Q: What is the target?

A: A flagellar basal body-associated FliL family protein from Campylobacter, possibly just one domain of it. The binder is a nanobody. All structures and outcomes here come from computation, not experiment.

Q: These are the sequences, each numbered sequentially along its chain.

Target: FHKNYFYSLDPFILNLPQVGRQKYIRCTIELELIKEISLEDFTKISPVIRDTIIQTILAKEIQEIEFSNFKLELQRELVKKINEKLGNKLIK

Starting nanobody: EVQLVESGGGLVQAGDSLRLSCTASGRTSDDYAMAWFRQAPGKEREFVSVIRWSRGSTDYADSVRGRFSISADSAKNTVYLQMNSLKPEDTAVYYCAVQENPGLILFRGARSYDHWGQGTQVTVSS

Predicted starting complex, target first:
């Protein structure tokens, strides 16, 4: 029934300088939107989305981020925070 | 439990091509990503490529982008890694891995992968 509208962000490399040890996190993000938007429109909002993801990850314990049981909670939190920053429910 | 079996490794010369296969069984998740990692002697495992199963989106390490291609055959529960223009520095044990329920974020780190194969040796001679 539904078309799936997936948009990718450029890869993330985050330096997580927690106490005593540097760690780099590498990941890719694919966003599923509730509707299709132009690539131009996606490009306009992508900096806000990237900043929200970066700030949310930086607030977490480094050991928690990569484990599968933590990823579900992180995913739910990111969807909520991105939609708040965008001012509408765009990400699902 | 998920089981992964790699095949297709071997000894080849620089410039040659080789295709690796990885067959998965025992999956209980509808959402997953399948990846290839490699490990050269004395080095950490490093990410090579990943494909999201249901939608076919792919990603590659910079060192292999343009030379390697990942694809999937959903009917056979199999992913392939086509390796072209092989170089001696591609010599490694290649591992297949599964990340269950990647969702929005697909981490490249090996710690994010839930199930691993036994590995297949690829040796590229000059």
């Amino acid at each position: 029934f539904h078309k799936n509208y997936f948009y990718s962000l450029d890869p993330f490399i985050l330096n997580l300088p927690q106490v005593g040890r540097q760690k780099y996190i590498r990941c890719t993000i694919e966003l599923e939107l509730i509707k299709e938007i132009s690539l131009e429109d996606f490009t306009k909002i992508s900096p806000v989305i990237r900043d929200t993801i970066i700030q949310t990850i930086l607030a977490k314990e480094i050991q928690e981020i990569e484990f599968s049981n933590f990823k579900l909670e992180l995913q739910r939190e990111l969807v909520k925070k991105i939609n708040e920053k965008l001012g509408n429910k765009l990400i699902k | 439990e998920v089981q992964l079996v790699e095949s297709g490794g071997g000894l080849v010369q620089a410039g040659d091509s080789l295709r690796l296969s990885c067959t998965a069984s025992g999956r209980t998740s509808d959402d997953y990503a399948m990846a290839w990692f490699r490990q050269a002697p004395g080095k950490e495992r490093e990410f090579v490529s990943v494909i999201r199963w249901s939608r076919g989106s792919t990603d590659y390490a910079d060192s292999v982008r343009g030379r390697f291609s990942i694809s999937a055959d959903s009917a056979k529960n199999t992913v392939y890694l086509q390796m072209n223009s092989l170089k001696p520095e591609d010599t490694a044990v290649y591992y297949c891995a599964v990340q269950e329920n990647p969702g929005l974020i697909l981490f490249r780190g090996a710690r994010s992968y839930d199930h691993w194969g036994q590995g297949t040796q690829v040796t590229v001679s000059s």

Where is the site?

A: It spans the target's strand from Lys23 to Glu32, nearby Phe6, and a helical face from Phe70 to Leu78. The nanobody meets it with its CDR2 and CDR3 loops.

Q: Trial 1 makes three CDR3 mutations: Leu104 to Asp, Arg108 to Tyr and Arg111 to Asp. Leu104 rests on the target's Ile29, Leu31 and Gln75, Arg108 on its Arg26, and Arg111 on its Phe67, near Lys23. Keep or toss, for predicted binding?

A: Keep; it improves, making this the working design. Asp104 hydrogen-bonds to the target's Glu32 backbone, Tyr108 to Thr28, and Asp111 forms a salt bridge with Lys23. Removing two clashes between positive charges probably helps, though no single mutation can take the credit.

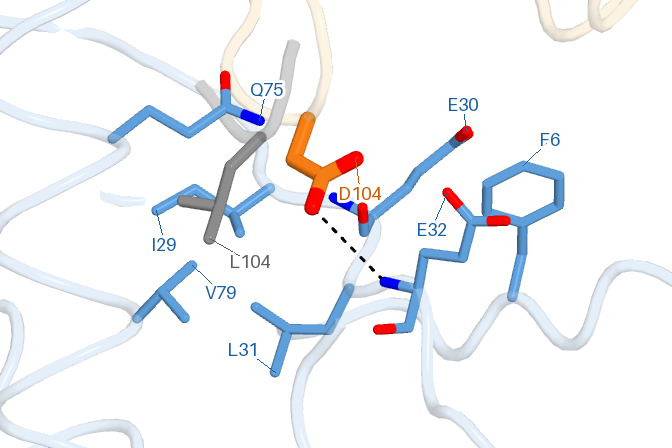
Leu104 to Asp near the target's Glu30, Leu31, Glu32 and Gln75, with the old side chain gray, the new one orange and target residues blue. Each close-up shows one of several predicted models, with close polar atoms joined by dashes; the text goes by what most predictions agree on, which may be fewer bonds.

Q: Trial 2 is Tyr108 to Phe. The tyrosine lies across the target's Arg26, Cys27 and Thr28, hydrogen-bonding to Thr28. True or false: this costs predicted binding.

A: True, a great deal, and the nanobody can no longer be placed reliably. Phe lacks only the hydroxyl, suggesting that the bond to Thr28 matters. Tyr108 stays.

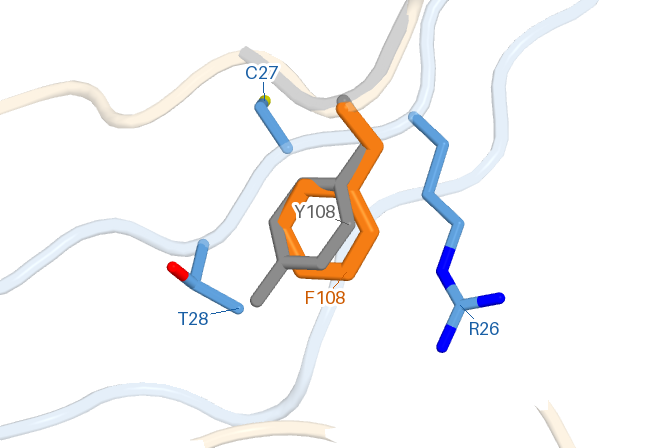
Tyr108 to Phe beside the target's Arg26, Cys27 and Thr28.

Q: Trial 3 is Pro102 to Arg in CDR3, where the proline only grazes the target's Gln75. Is that a predicted improvement on the working design?

A: Yes, and it carries forward. Arg102 makes a salt bridge with the target's Glu32, while the binder's Arg52 gains hydrogen bonds to Thr28. Either the charge pairing or release from proline's rigid backbone could be responsible.

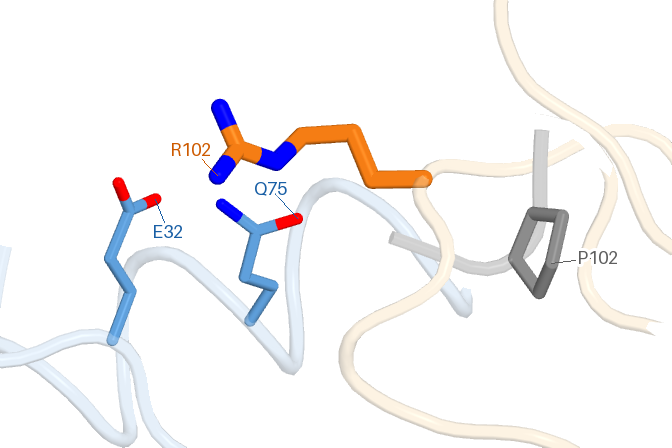
Pro102 to Arg with the target's Glu32 and Gln75.

Q: Trial 4 is Asp114 to Trp, at a CDR3 residue salt-bridged to the target's Lys71. Could it loosen the modelled grip?

A: Yes, the grip loosens, so Asp114 remains. Trp114 leans on the target's Ser68, apparently a poor exchange for pairing with the lysine.

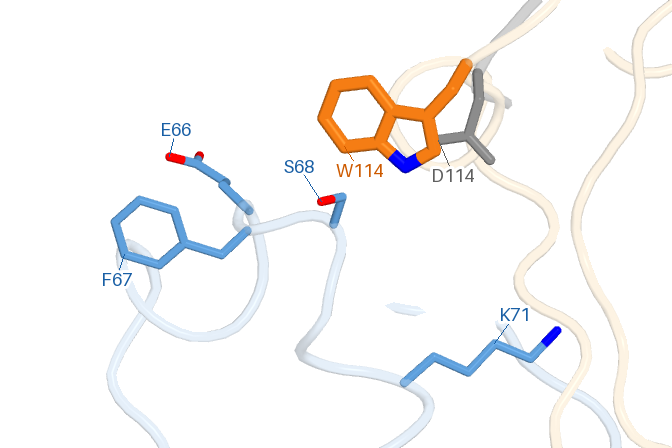
Asp114 to Trp near the target's Ser68 and Lys71.

Q: Trial 5 is Asn101 to Gly in CDR3. The asparagine sits against the target's Lys71. Keep or toss?

A: Either; predicted binding is about the same, and the working design retains Asn101. Glycine makes no lasting target contact, so the asparagine's contact seems to add little.

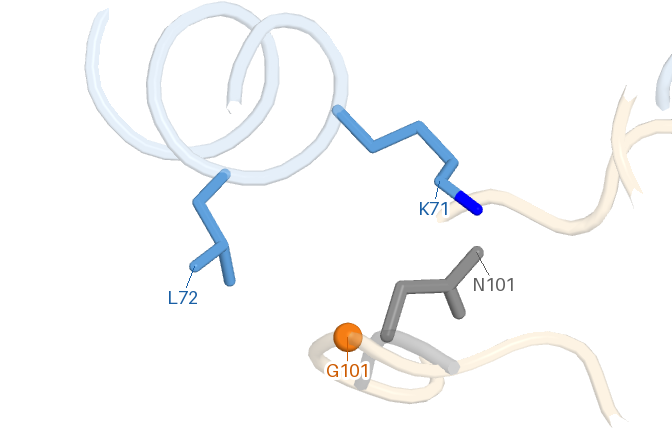
Asn101 to Gly near the target's Lys71 and Leu72.

Q: Trial 6 combines Arg102 to Asn with Asp104 to Asn. Arg102 pairs with the target's Glu32, while Asp104 bonds to its Gln75 and Glu30 backbone. True or false: predicted binding suffers.

A: False; it gains, and both mutations enter the working design. Asn102 merely brushes the target's Gln75, whereas Asn104 adds hydrogen bonds to the backbone of Glu32 and Lys92. The salt bridge from 102 appears dispensable, but this trial cannot separate the two mutations.

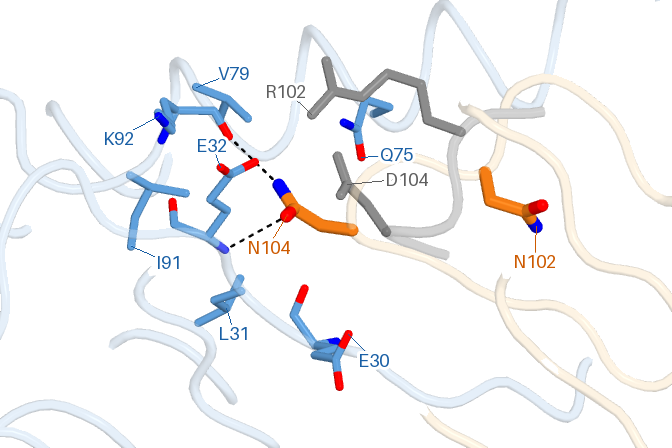
Arg102 to Asn and Asp104 to Asn near the target's Glu30, Glu32, Gln75 and Lys92.

Q: Trial 7 is Tyr108 to Gly. The ring still covers the target's Arg26 to Thr28. Is the variant expected to beat the working design?

A: No, it is a large step backward, with no dependable binding position, and is dropped. Glycine offers neither ring nor hydroxyl, so its backbone alone presumably cannot hold this end of the loop.

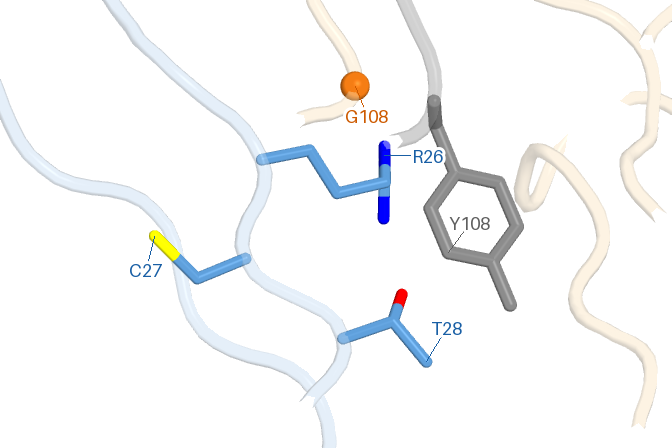
Tyr108 to Gly beside the target's Arg26, Cys27 and Thr28.

Q: Trial 8 is Gly103 to Asp, at a CDR3 residue hardly touching the target's Gln75. Could that cost some computed grip?

A: Yes, it weakens, and Gly103 stays. Asp103 only skims the target's Glu30 and Gln75, while the neighbouring Asn104 loses its bonds to the Glu32 and Lys92 backbone. A side chain here may disturb the loop's shape, and a negative one may also be repelled by Glu30.

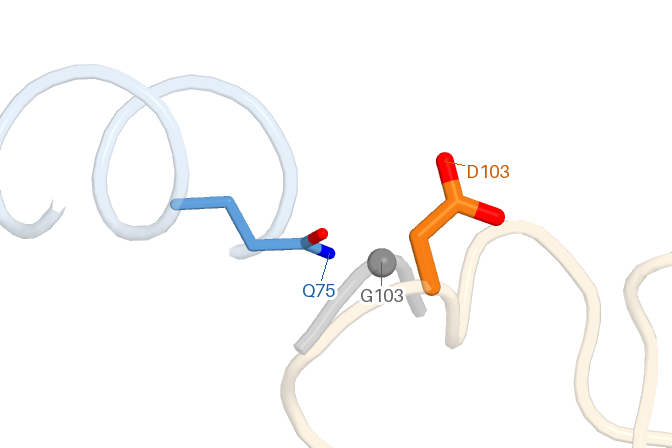
Gly103 to Asp near the target's Gln75.

Q: Trial 9 pairs Arg52 to Tyr in CDR2 with Gly103 to Thr. Arg52 bonds to the target's Thr28 backbone and lies against Glu30; Gly103 grazes Gln75. Keep or toss?

A: Toss; predicted binding is far worse. Thr103 settles against the target's Lys71, Leu72 and Gln75, but Tyr52 finds no stable contact, and the binder's Arg55 and Ser57 lose hydrogen bonds to Glu30. A disrupted CDR2 hold is the likely cause, though either mutation could contribute.

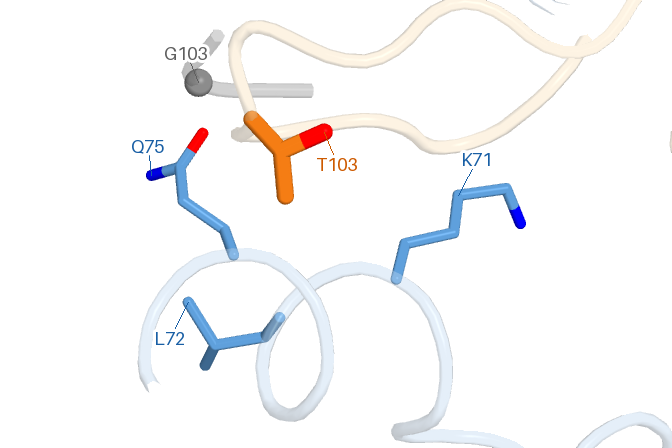
Gly103 to Thr with the target's Lys71, Leu72 and Gln75.

Q: Trial 10 is Tyr108 to Glu, replacing the ring that spans the target's Arg26 to Thr28. True or false: some predicted binding is lost.

A: True, so the tyrosine stays. Glu108 keeps the backbone pairing with the target's Arg26 and adds a salt bridge to it, but leaves Cys27 and Thr28. The loss is smaller than with Phe or Gly, suggesting that a polar link to this strand partly compensates.

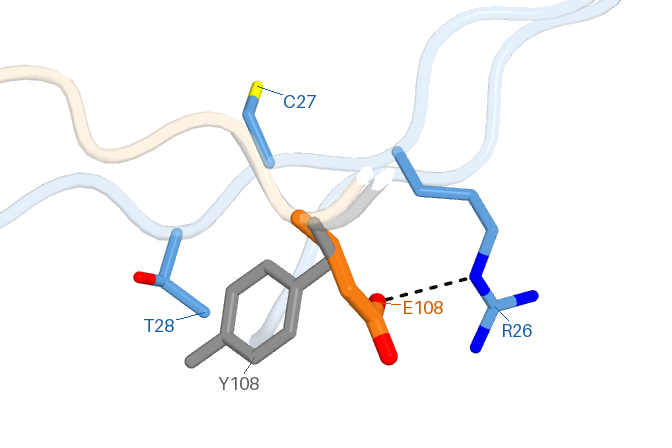
Tyr108 to Glu beside the target's Arg26, Cys27 and Thr28.

Q: Trial 11 is Asn101 to Asp. The asparagine now has only faint contact with the target's Lys71. Is this a predicted improvement?

A: No, a step backward, and it is not kept. Asp101 has no persistent target contact, and the binder's Arg52 stops resting on Glu30. Since glycine is tolerated, the added charge may be at fault, but the contacts do not show why.

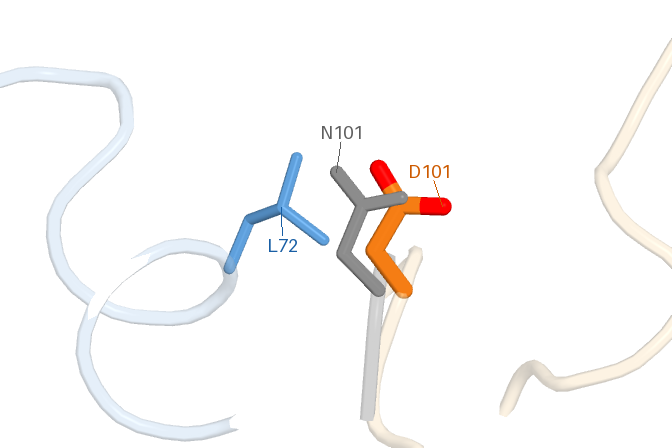
Asn101 to Asp near the target's Leu72.

Q: Trial 12 is Asn104 to Asp. The asparagine touches the target's Leu31 and Gln75 and bonds to the backbone of Glu30, Glu32 and Lys92. Could the modelled grip slacken?

A: No, it tightens, and Asp104 joins the working design. It gives up the target's Lys92 but keeps the other backbone bonds, nestles against Glu30 and adds a hydrogen bond to Gln75. These seem to outweigh the like charge of nearby Glu32. This also implies that the gain in trial 6 comes from Asn102.

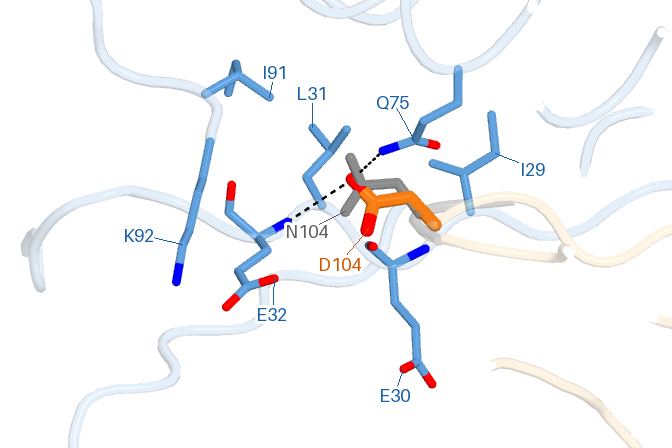
Asn104 to Asp among the target's Glu30, Leu31, Glu32, Gln75 and Lys92.

Q: Trial 13 combines Asp59 to His in CDR2 with Glu100 to Asp and Ile105 to Asp in CDR3. The first two just brush the target's Thr28 and Lys71, respectively; Ile105 sits among its Cys27, Ile29, Leu74 and Leu78. Keep or toss?

A: Toss; predicted binding falls sharply, and no trustworthy complex emerges. Burying a charge in the hydrophobic pocket around Ile105 is the likeliest cause, although that mutation is not tested alone.

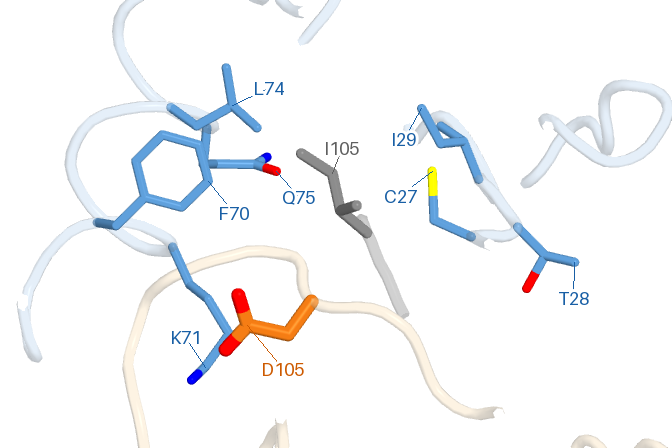
Ile105 to Asp, overlaid on the earlier design's pose, with the target's Cys27, Ile29 and Leu74.

Q: Trial 14 is Gly103 to Ala with Tyr108 to Arg. The glycine skims the target's Gln75, and the tyrosine covers its Arg26 to Thr28. True or false: predicted binding drops.

A: True, steeply. The nanobody's placement becomes uncertain, and both mutations are discarded. Arginine would again face the target's positive Arg26, but the starting design docks despite that, so Ala103 may share the blame.

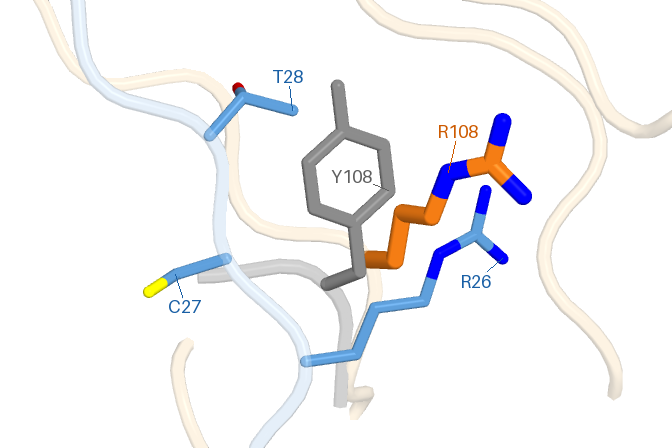
Tyr108 to Arg, overlaid on the earlier design's pose, with the target's Arg26, Cys27 and Thr28.

Q: Trial 15 is Asp114 to Glu, at the salt bridge with the target's Lys71. Is it predicted to improve on the working design?

A: No, they are roughly equal, and Asp114 stays. Glu114 forms the same bridge. Together with the Trp result, this suggests that charge matters more here than exact length.

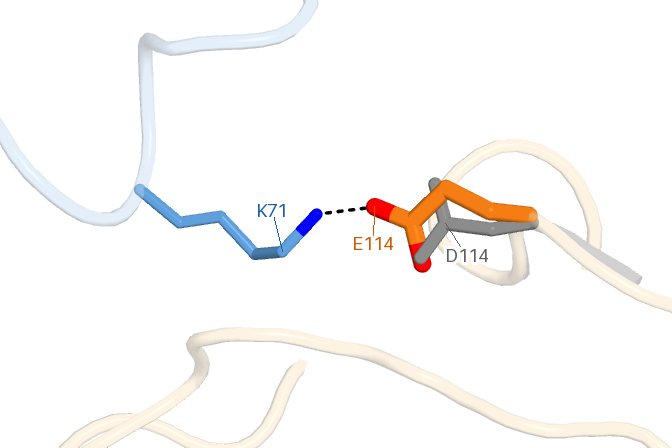
Asp114 to Glu with the target's Lys71.

Q: Trial 16 is Asp104 to Arg. The aspartate contacts the target's Glu30, Leu31 and Gln75 and bonds to the backbone of the like-charged Glu32. Could this cost computed grip?

A: Yes, the grip loosens, so Asp104 remains. Arg104 gains a salt bridge with the target's Glu32 and a bond to the Lys92 backbone, but loses the snug contacts and the bonds to Gln75 and the Glu32 backbone. A short side chain that fits probably counts for more than opposite charge.

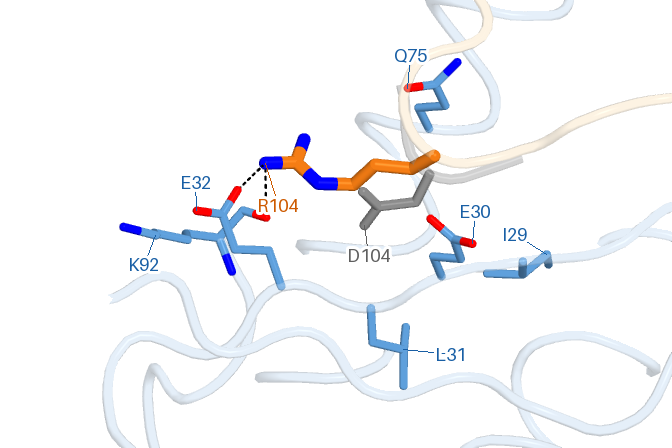
Asp104 to Arg among the target's Glu30, Leu31, Glu32, Gln75 and Lys92.

Q: Which design is best overall?

A: The one from trial 12, carrying Pro102 to Asn, Leu104 to Asp, Arg108 to Tyr and Arg111 to Asp. It is predicted to bind far better than the start, with a confidently modelled interface.

Final nanobody: EVQLVESGGGLVQAGDSLRLSCTASGRTSDDYAMAWFRQAPGKEREFVSVIRWSRGSTDYADSVRGRFSISADSAKNTVYLQMNSLKPEDTAVYYCAVQENNGDILFYGADSYDHWGQGTQVTVSS

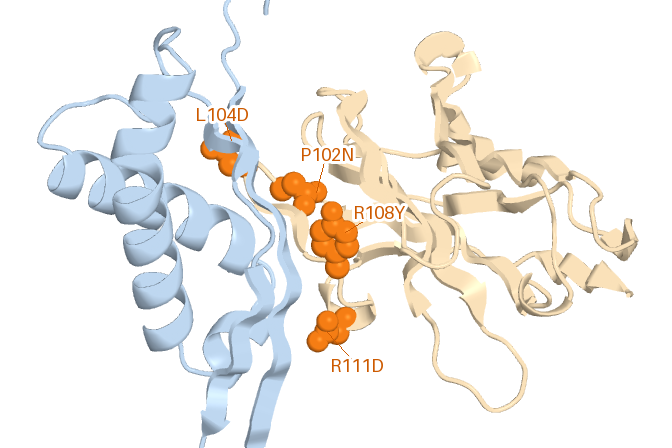
The whole final complex, with the target pale blue, the binder pale orange and side chains differing from the start as orange spheres.

Q: What does this target want from a binder?

A: The predictions favor a CDR3 that runs along the target's strand, with binder positions 104, 106 and 108 pairing backbone to backbone with Glu30, Thr28 and Arg26. Between them, hydrophobic Ile105 and Phe107 fill the space between strand and helix. Position 108 does best with tyrosine, offering both ring and hydroxyl, and 104 with aspartate, a short hydrogen-bond acceptor. Asn suits 102, and Gly suits 103.

Around that core, the favored design sets acidic residues at 111 and 114 against the target's Lys23 and Lys71, while CDR2's Arg52, Arg55 and Ser57 hold its Glu30.

The predictions argue against replacing Tyr108, removing the acid at 114, or putting Asp at 101 or 103. Charge at 105 and loss of Arg52 look risky too, though both appear only in combinations. Avoid trading a close fit for a salt bridge: at both 104 and 108, that exchange lowers predicted binding.